Q: The target is a sensor histidine kinase from Gammaproteobacteria, possibly just one domain of it: EEMRPVDLIAIIETIADDARDVGGTVGVDAPRSIVVHGRHLALKRALTNVVQNAVKYGGVADIRIRAEHGRARVCIADDGPGIPEDK

The starting binder is a nanobody, numbered sequentially along its chain: QVQLQESGGGLVQPGGSLRLSCAASGDDVDRSRMGWYRQSPGKQRELVATIFSYDNTNHVYSVKGRFTISRENAKNAWYLQMNSLKPEDTGVYYCHAREFLGPGSWGQGTQVTVSS

Folding the sequences together gives this model.
Amino acid sequence: EEMRPVDLIAIIETIADDARDVGGTVGVDAPRSIVVHGRHLALKRALTNVVQNAVKYGGVADIRIRAEHGRARVCIADDGPGIPEDK
Amino acid sequence: QVQLQESGGGLVQPGGSLRLSCAASGDDVDRSRMGWYRQSPGKQRELVATIFSYDNTNHVYSVKGRFTISRENAKNAWYLQMNSLKPEDTGVYYCHAREFLGPGSWGQGTQVTVSS
Repeated sequence: EEMRPVDLIAIIETIADDARDVGGTVGVDAPRSIVVHGRHLALKRALTNVVQNAVKYGGVADIRIRAEHGRARVCIADDGPGIPEDK
Repeated sequence: QVQLQESGGGLVQPGGSLRLSCAASGDDVDRSRMGWYRQSPGKQRELVATIFSYDNTNHVYSVKGRFTISRENAKNAWYLQMNSLKPEDTGVYYCHAREFLGPGSWGQGTQVTVSS
């Protein structure tokens, strides 16, 4: 898969919706758009795994995204013990 | 730190209703994700309902369709309305609060017993 501009927020919203469709509890607090350069499918797969593990093992997925210093910071928290994951 | 106190548990007949309350005090209560968990004897504690700190109080997430979480901002209180109760709902119900990047806090629990 070629690297190209990808809308990170659109990917996260899709992942959150998919998780909610199967009963997951997911919240998203994010700006309306952040574009990053990357491989769309690979990025979606990696973030899906993190979100689904948070729901399965930590009860919820609390997703917050911020743009800072020319990069995107993605933090996914749950109700278990843990340190937020960065991108 | 957030301190939590549950109340409202008790004995109720199948099909009945019960409302649990969680009173919160301490710093940064308004920035915490709040939830209710329950634990039956010999089982793992399980999520019942959650409300995220950035959600409107009219937008709640409940994994049990008969249960509704609500928030009363003016009193720093959260409620779990439990309807159509069944014997399998018997257990200890815990209030939970967690700042996004901080530690979580648990209440001491309130017993709910659904029995004929």

A: All structures here are modeled, and the effects on binding are estimates that no experiment has tested.

Q: The first step combines Y54A in CDR2 with F100S and L101M in CDR3. What do these binder residues touch, and how does the variant fare?

A: Y54 lies against target G27, V28, D29, D62 and R64, with hydrogen bonds to D62 and the G27 and V28 backbone. F100 rests on target D62, R64, C75 and A77, and L101 on P84. The variant underperforms in silico against the starting design, our reference, and has no reliable pose. Removing two rings at once may cost too much contact surface.

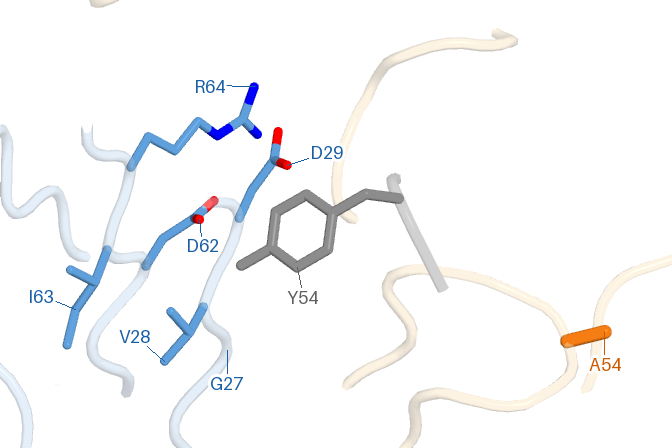
Y54A overlaid on the reference pose near target G27, V28, D29, D62 and R64, with the old side chain gray, the new orange and the target blue. The close-ups each come from a single predicted structure, whose polar contacts are dashed; the description keeps to bonds found in a majority of the models.

Q: What about R33E, Y54F, H96R and F100W?

A: R33, in CDR1, forms salt bridges with target D62 and D79, packs against V60 and hydrogen-bonds to the D78 backbone. H96, in CDR3, leans on target D79. By the model, this variant is less likely to bind, and its placement is uncertain. Glutamate facing two aspartates could be repulsive, though the other substitutions may contribute.

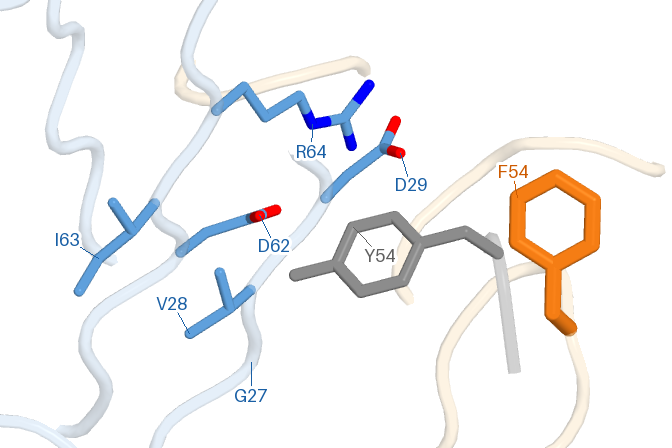
Y54F overlaid on the reference pose near target G27, V28, D62 and R64.

Q: And F52Y alone?

A: This CDR2 phenylalanine covers target strand residues T25, V26, G27 and D62. Tyrosine underperforms in silico, with no dependable pose. The only addition is a hydroxyl, so the site may lack room or a partner for it.

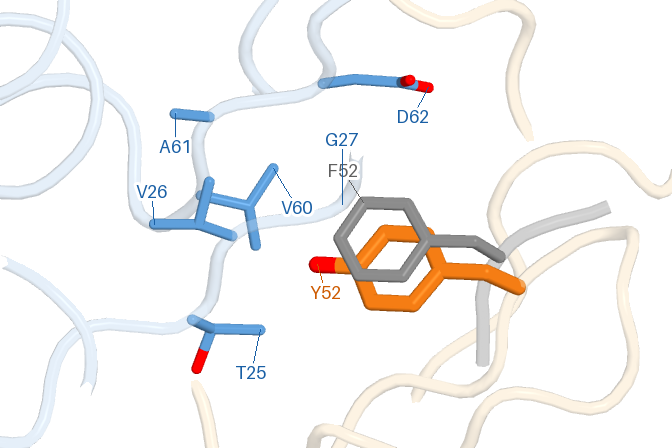
F52Y overlaid on the reference pose near target T25, V26, G27 and D62.

Q: How do T50N, F52L and Y54I do together?

A: All three are in CDR2, where T50 just grazes target T25 and V60 and the two rings lie on the target's strands. The model makes binding less likely and cannot place the nanobody with confidence. Branched side chains may cover this surface less well, but no single substitution can be blamed.

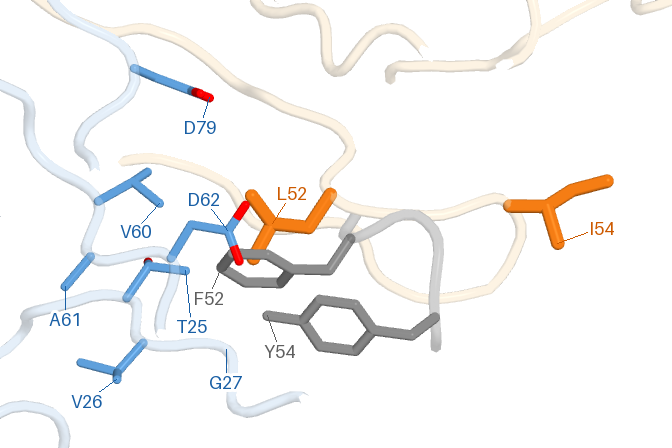
F52L and Y54I near target T25, V26, G27, V60 and D62.

Q: Suppose the substitutions are F52N, F100Y and L101R.

A: These alter the rings over target G27 and C75, and the leucine against target P84. The combination underperforms in silico and yields no trustworthy pose. Each adds polarity to a nonpolar side chain, which could make burial more costly.

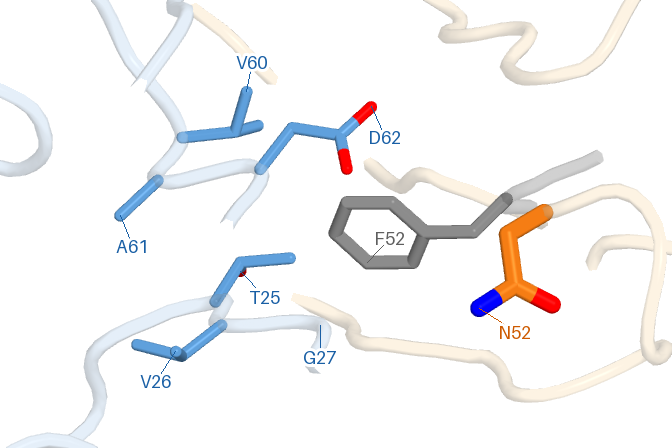
F52N overlaid on the reference pose near target T25, V26, G27 and D62.

Q: What happens with R33H, F100Y and L101I?

A: This changes the arginine bridging target D62 and D79, along with the same two CDR3 packing residues. Binding is less likely, by the model, and no clear pose emerges. Histidine is shorter and mostly neutral, so it probably cannot maintain the salt bridges, although its effect is not isolated.

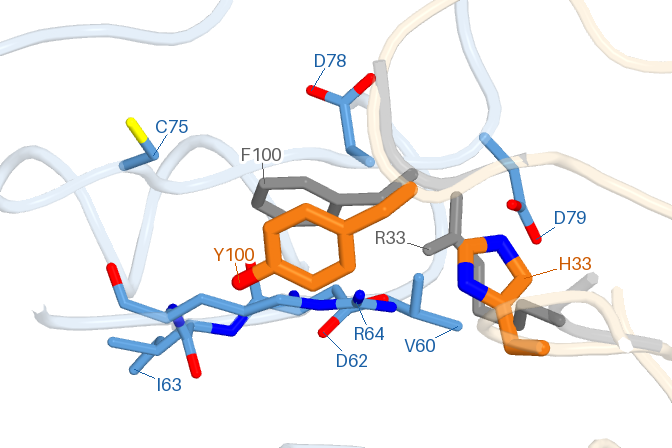
F100Y and R33H overlaid on the reference pose near target D62, R64, C75 and D79.

Q: Next come Y54R, H96G, R98I and L101V.

A: R98, in CDR3, joins H96 against target D79 and hydrogen-bonds to the backbone of D79 and G80, while Y54 and L101 contact the target's strands and P84, respectively. In silico the set underperforms, leaving the pose unresolved. Taking two polar partners from target D79 is one possible cause among several.

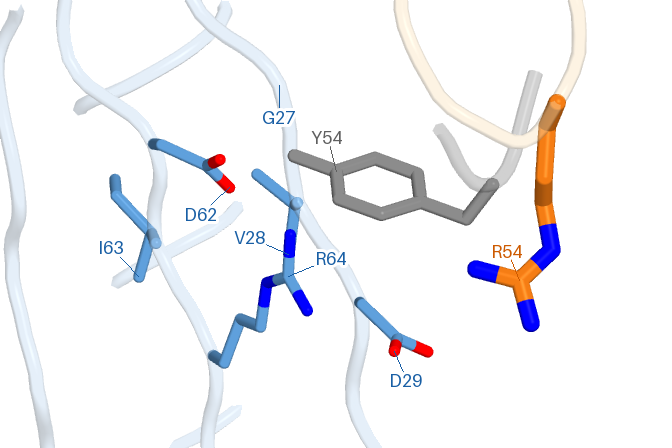
Y54R overlaid on the reference pose near target G27, V28, D29, D62 and R64.

Q: What does D55G do?

A: D55, in CDR2, has no lasting contact with the target. The variant is more likely to bind, by the model, and becomes the reference. Glycine makes no contact either, but binder T50 and N58 now pack against target T25, and N58 hydrogen-bonds to it. Binder Y37 loses its packing on target D79, Y61 leaves T25, and R98 drops its bond to G80. Glycine may let the loop settle differently, and removing a negative charge may suit this acidic surface.

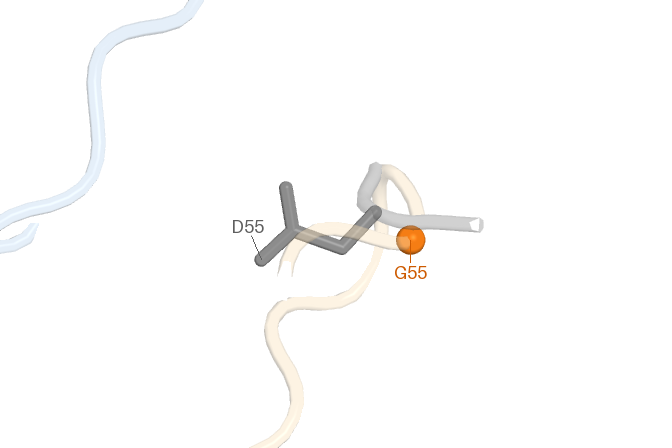
D55G, with no target residue close enough to draw.

Q: And R31D, on that background?

A: R31, in CDR1, does not consistently reach the target. The variant performs about the same in silico, so it is not kept. D31 forms a salt bridge with target R64, while binder R98 trades a salt bridge with target D78 for backbone bonds to D79 and G80. The gains and losses may cancel.

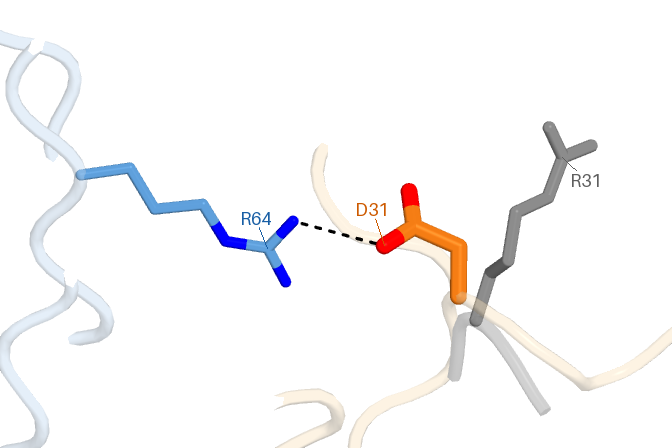
R31D beside target R64.

Q: How does R33K compare?

A: R33 still pairs with target D62 and D79, touches V60 and bonds to the D78 backbone. With lysine, the model finds binding far less likely and offers no convincing pose. Since the charge is preserved, arginine's broad, flat guanidinium group, which can bond to several partners at once, probably matters.

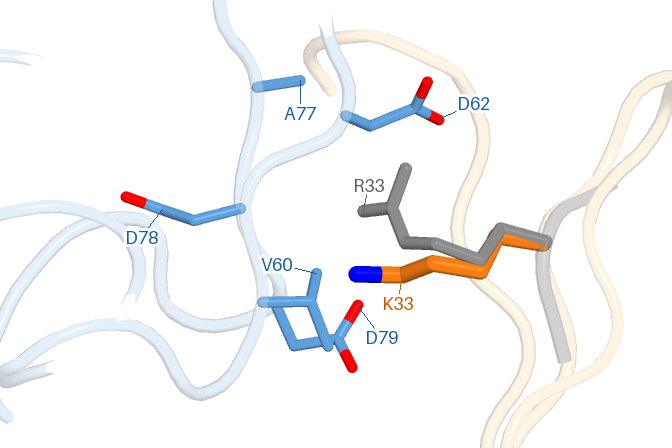
R33K overlaid on the reference pose near target V60, D62, D78 and D79.

Q: What about D30S?

A: D30 is a CDR1 residue without a stable target contact. The in silico result is essentially level, and the reference stays. Serine also makes no contact. Binder Y37 regains target D79 and R98 bonds to the G80 backbone, while T50 leaves target T25, apparently to little net effect.

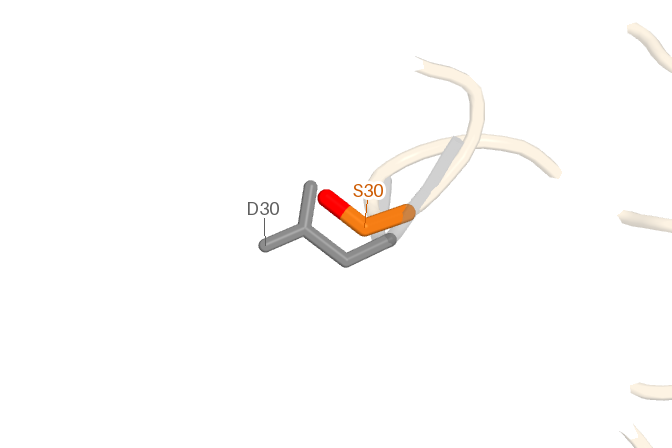
D30S, with no target residue close enough to draw.

Q: And N56Q?

A: N56, in CDR2, makes no persistent contact with the target. Glutamine outperforms it in silico and is carried forward. Q56 hydrogen-bonds to the backbone of target V28, although binder R98 loses its salt bridge with target D78. The extra methylene probably lets the amide reach the strand.

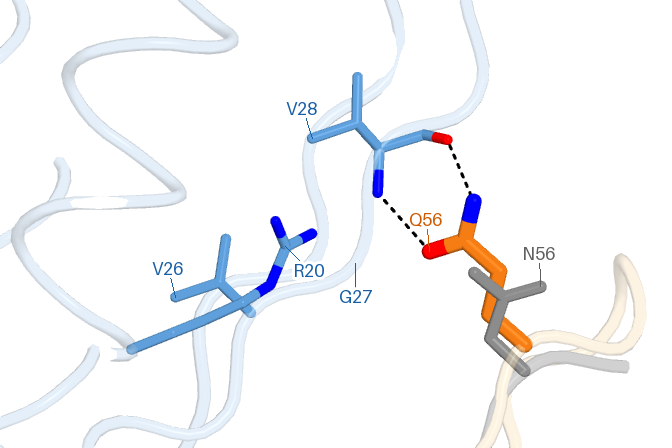
N56Q near target R20, V26, G27 and V28.

Q: What follows from T50S?

A: In the reference, T50 packs against target T25. Serine underperforms by a wide margin in silico, and the pose becomes unreliable. Both residues carry a hydroxyl, so threonine's methyl group may supply packing or help hold CDR2 in shape.

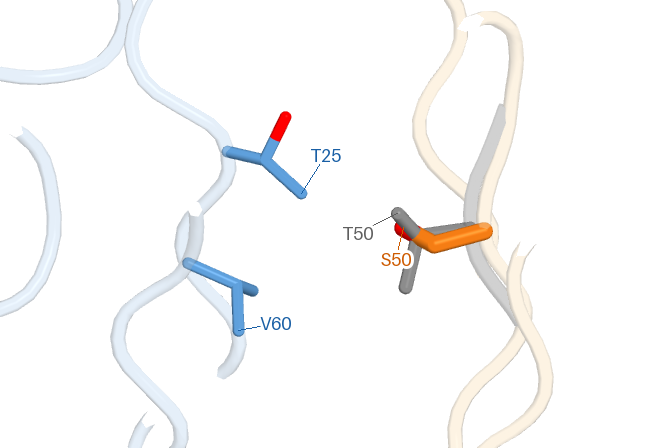
T50S overlaid on the reference pose near target T25 and V60.

Q: Now take S32Y, S53A and Y54N together.

A: S32, in CDR1, has no regular target contact. S53 hydrogen-bonds to target R64, and Y54 retains its broad contact with G27, V28, D29, D62 and R64. By the model, the trio is more likely to bind, making it the new reference. Y32 stays off the target, A53 only brushes R64, and N54 keeps just the hydrogen bond to the V28 backbone. A ring at 54 is therefore dispensable in this setting, but the contacts do not explain the gain or show which substitution supplies it.

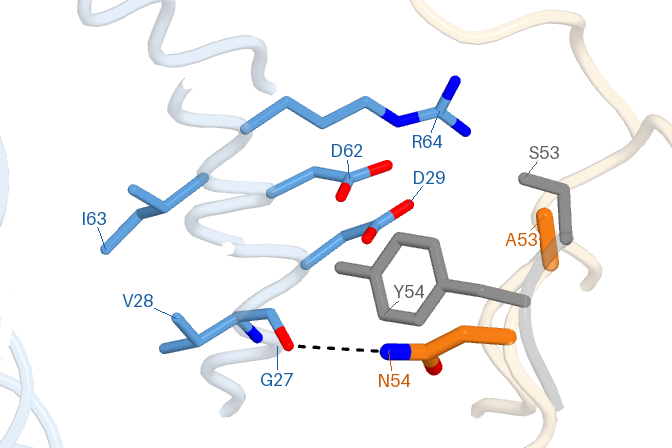
Y54N and S53A near target G27, V28, D29, D62 and R64.

Q: What does M34L do alone?

A: M34, in CDR1, makes no sustained target contact. The variant underperforms in silico and is set aside. Leucine makes none either, and binder Y37 gains packing on target D79, so the contacts leave the decline unexplained. This position usually faces the nanobody's core, suggesting an indirect effect.

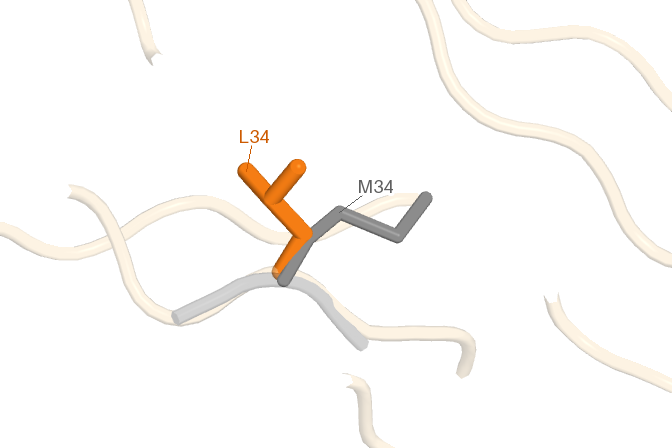
M34L, with no target residue close enough to draw.

Q: How about R33L, R98Y, F100L and G104Y?

A: Both arginines contact target D79, with R33 also bridging to D62. F100 covers target D62, R64, C75 and A77, whereas G104 in CDR3 has no steady partner. The variant is much less likely to bind, by the model, and lacks a credible pose. Removing two positive charges from the acidic patch is a plausible cause, though four changes are mixed here.

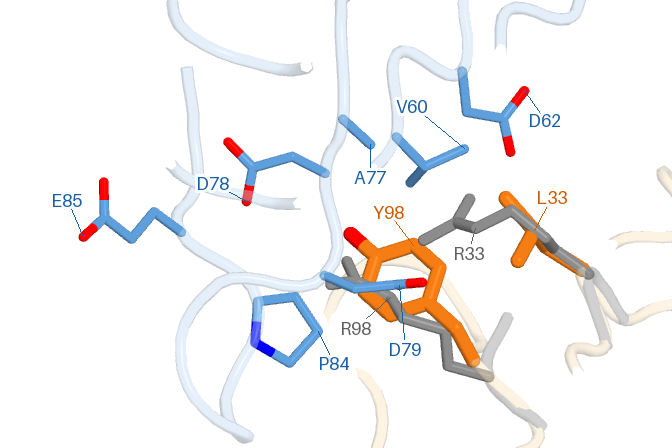
R33L and R98Y overlaid on the reference pose near target D62, D78 and D79.

Q: And R31D and M34L combined with H96F and E99K?

A: H96 only skims target D79, and R31, M34 and the CDR3 residue E99 have no lasting target contacts. This set outperforms the reference in silico and replaces it. D31 makes a salt bridge and a backbone hydrogen bond with target R64. F96 still skims D79, while L34 and K99 stay off the target. Binder L101 gains target C75, but R33 loses D62 and T50 loses T25. On their own, R31D was neutral in an earlier background and M34L unfavorable, so the gain may come from the other two substitutions or from the combination.

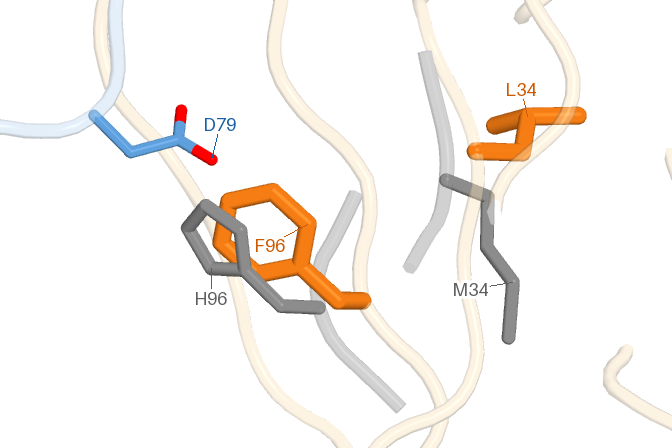
H96F and M34L, with target D79.

Q: Which design is best overall?

A: The one from that step, which far outperforms the start in silico and has a confidently predicted interface. It carries R31D, S32Y, M34L, S53A, Y54N, D55G, N56Q, H96F and E99K: QVQLQESGGGLVQPGGSLRLSCAASGDDVDDYRLGWYRQSPGKQRELVATIFANGQTNHVYSVKGRFTISRENAKNAWYLQMNSLKPEDTGVYYCFARKFLGPGSWGQGTQVTVSS

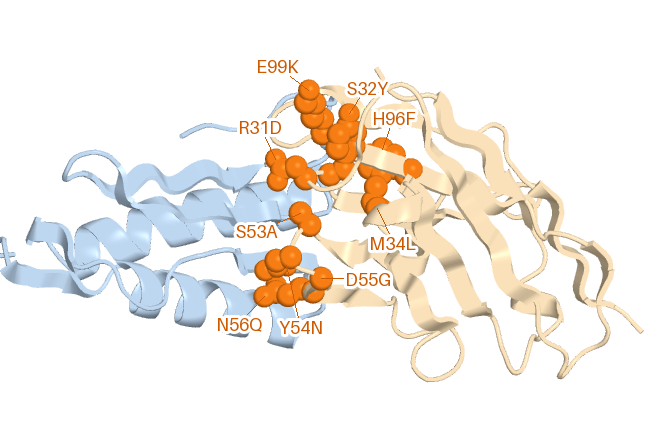
The final complex, with the target pale blue, the binder pale orange and side chains that differ from the start as orange spheres.

Q: What does this target want from a binder?

A: The predictions favor arginines at binder 33 and 98, paired with target D79, and phenylalanine at 52, lying across target T25, V26, G27, V60 and D62. F100 and L101 cover the patch around target C75 and A77, though neither is varied alone. Amides suit the target's strand, with N54 and Q56 bonding to the V28 backbone and N58 to T25. Glycine is favored over aspartate at 55. Aspartate at 31 complements target R64, without a predicted benefit by itself.

The predictions argue against even conservative substitutions at three binder positions: lysine at 33, tyrosine at 52 and serine at 50. Threonine is worth keeping at 50 although its target contact comes and goes, so it may help by shaping the loop.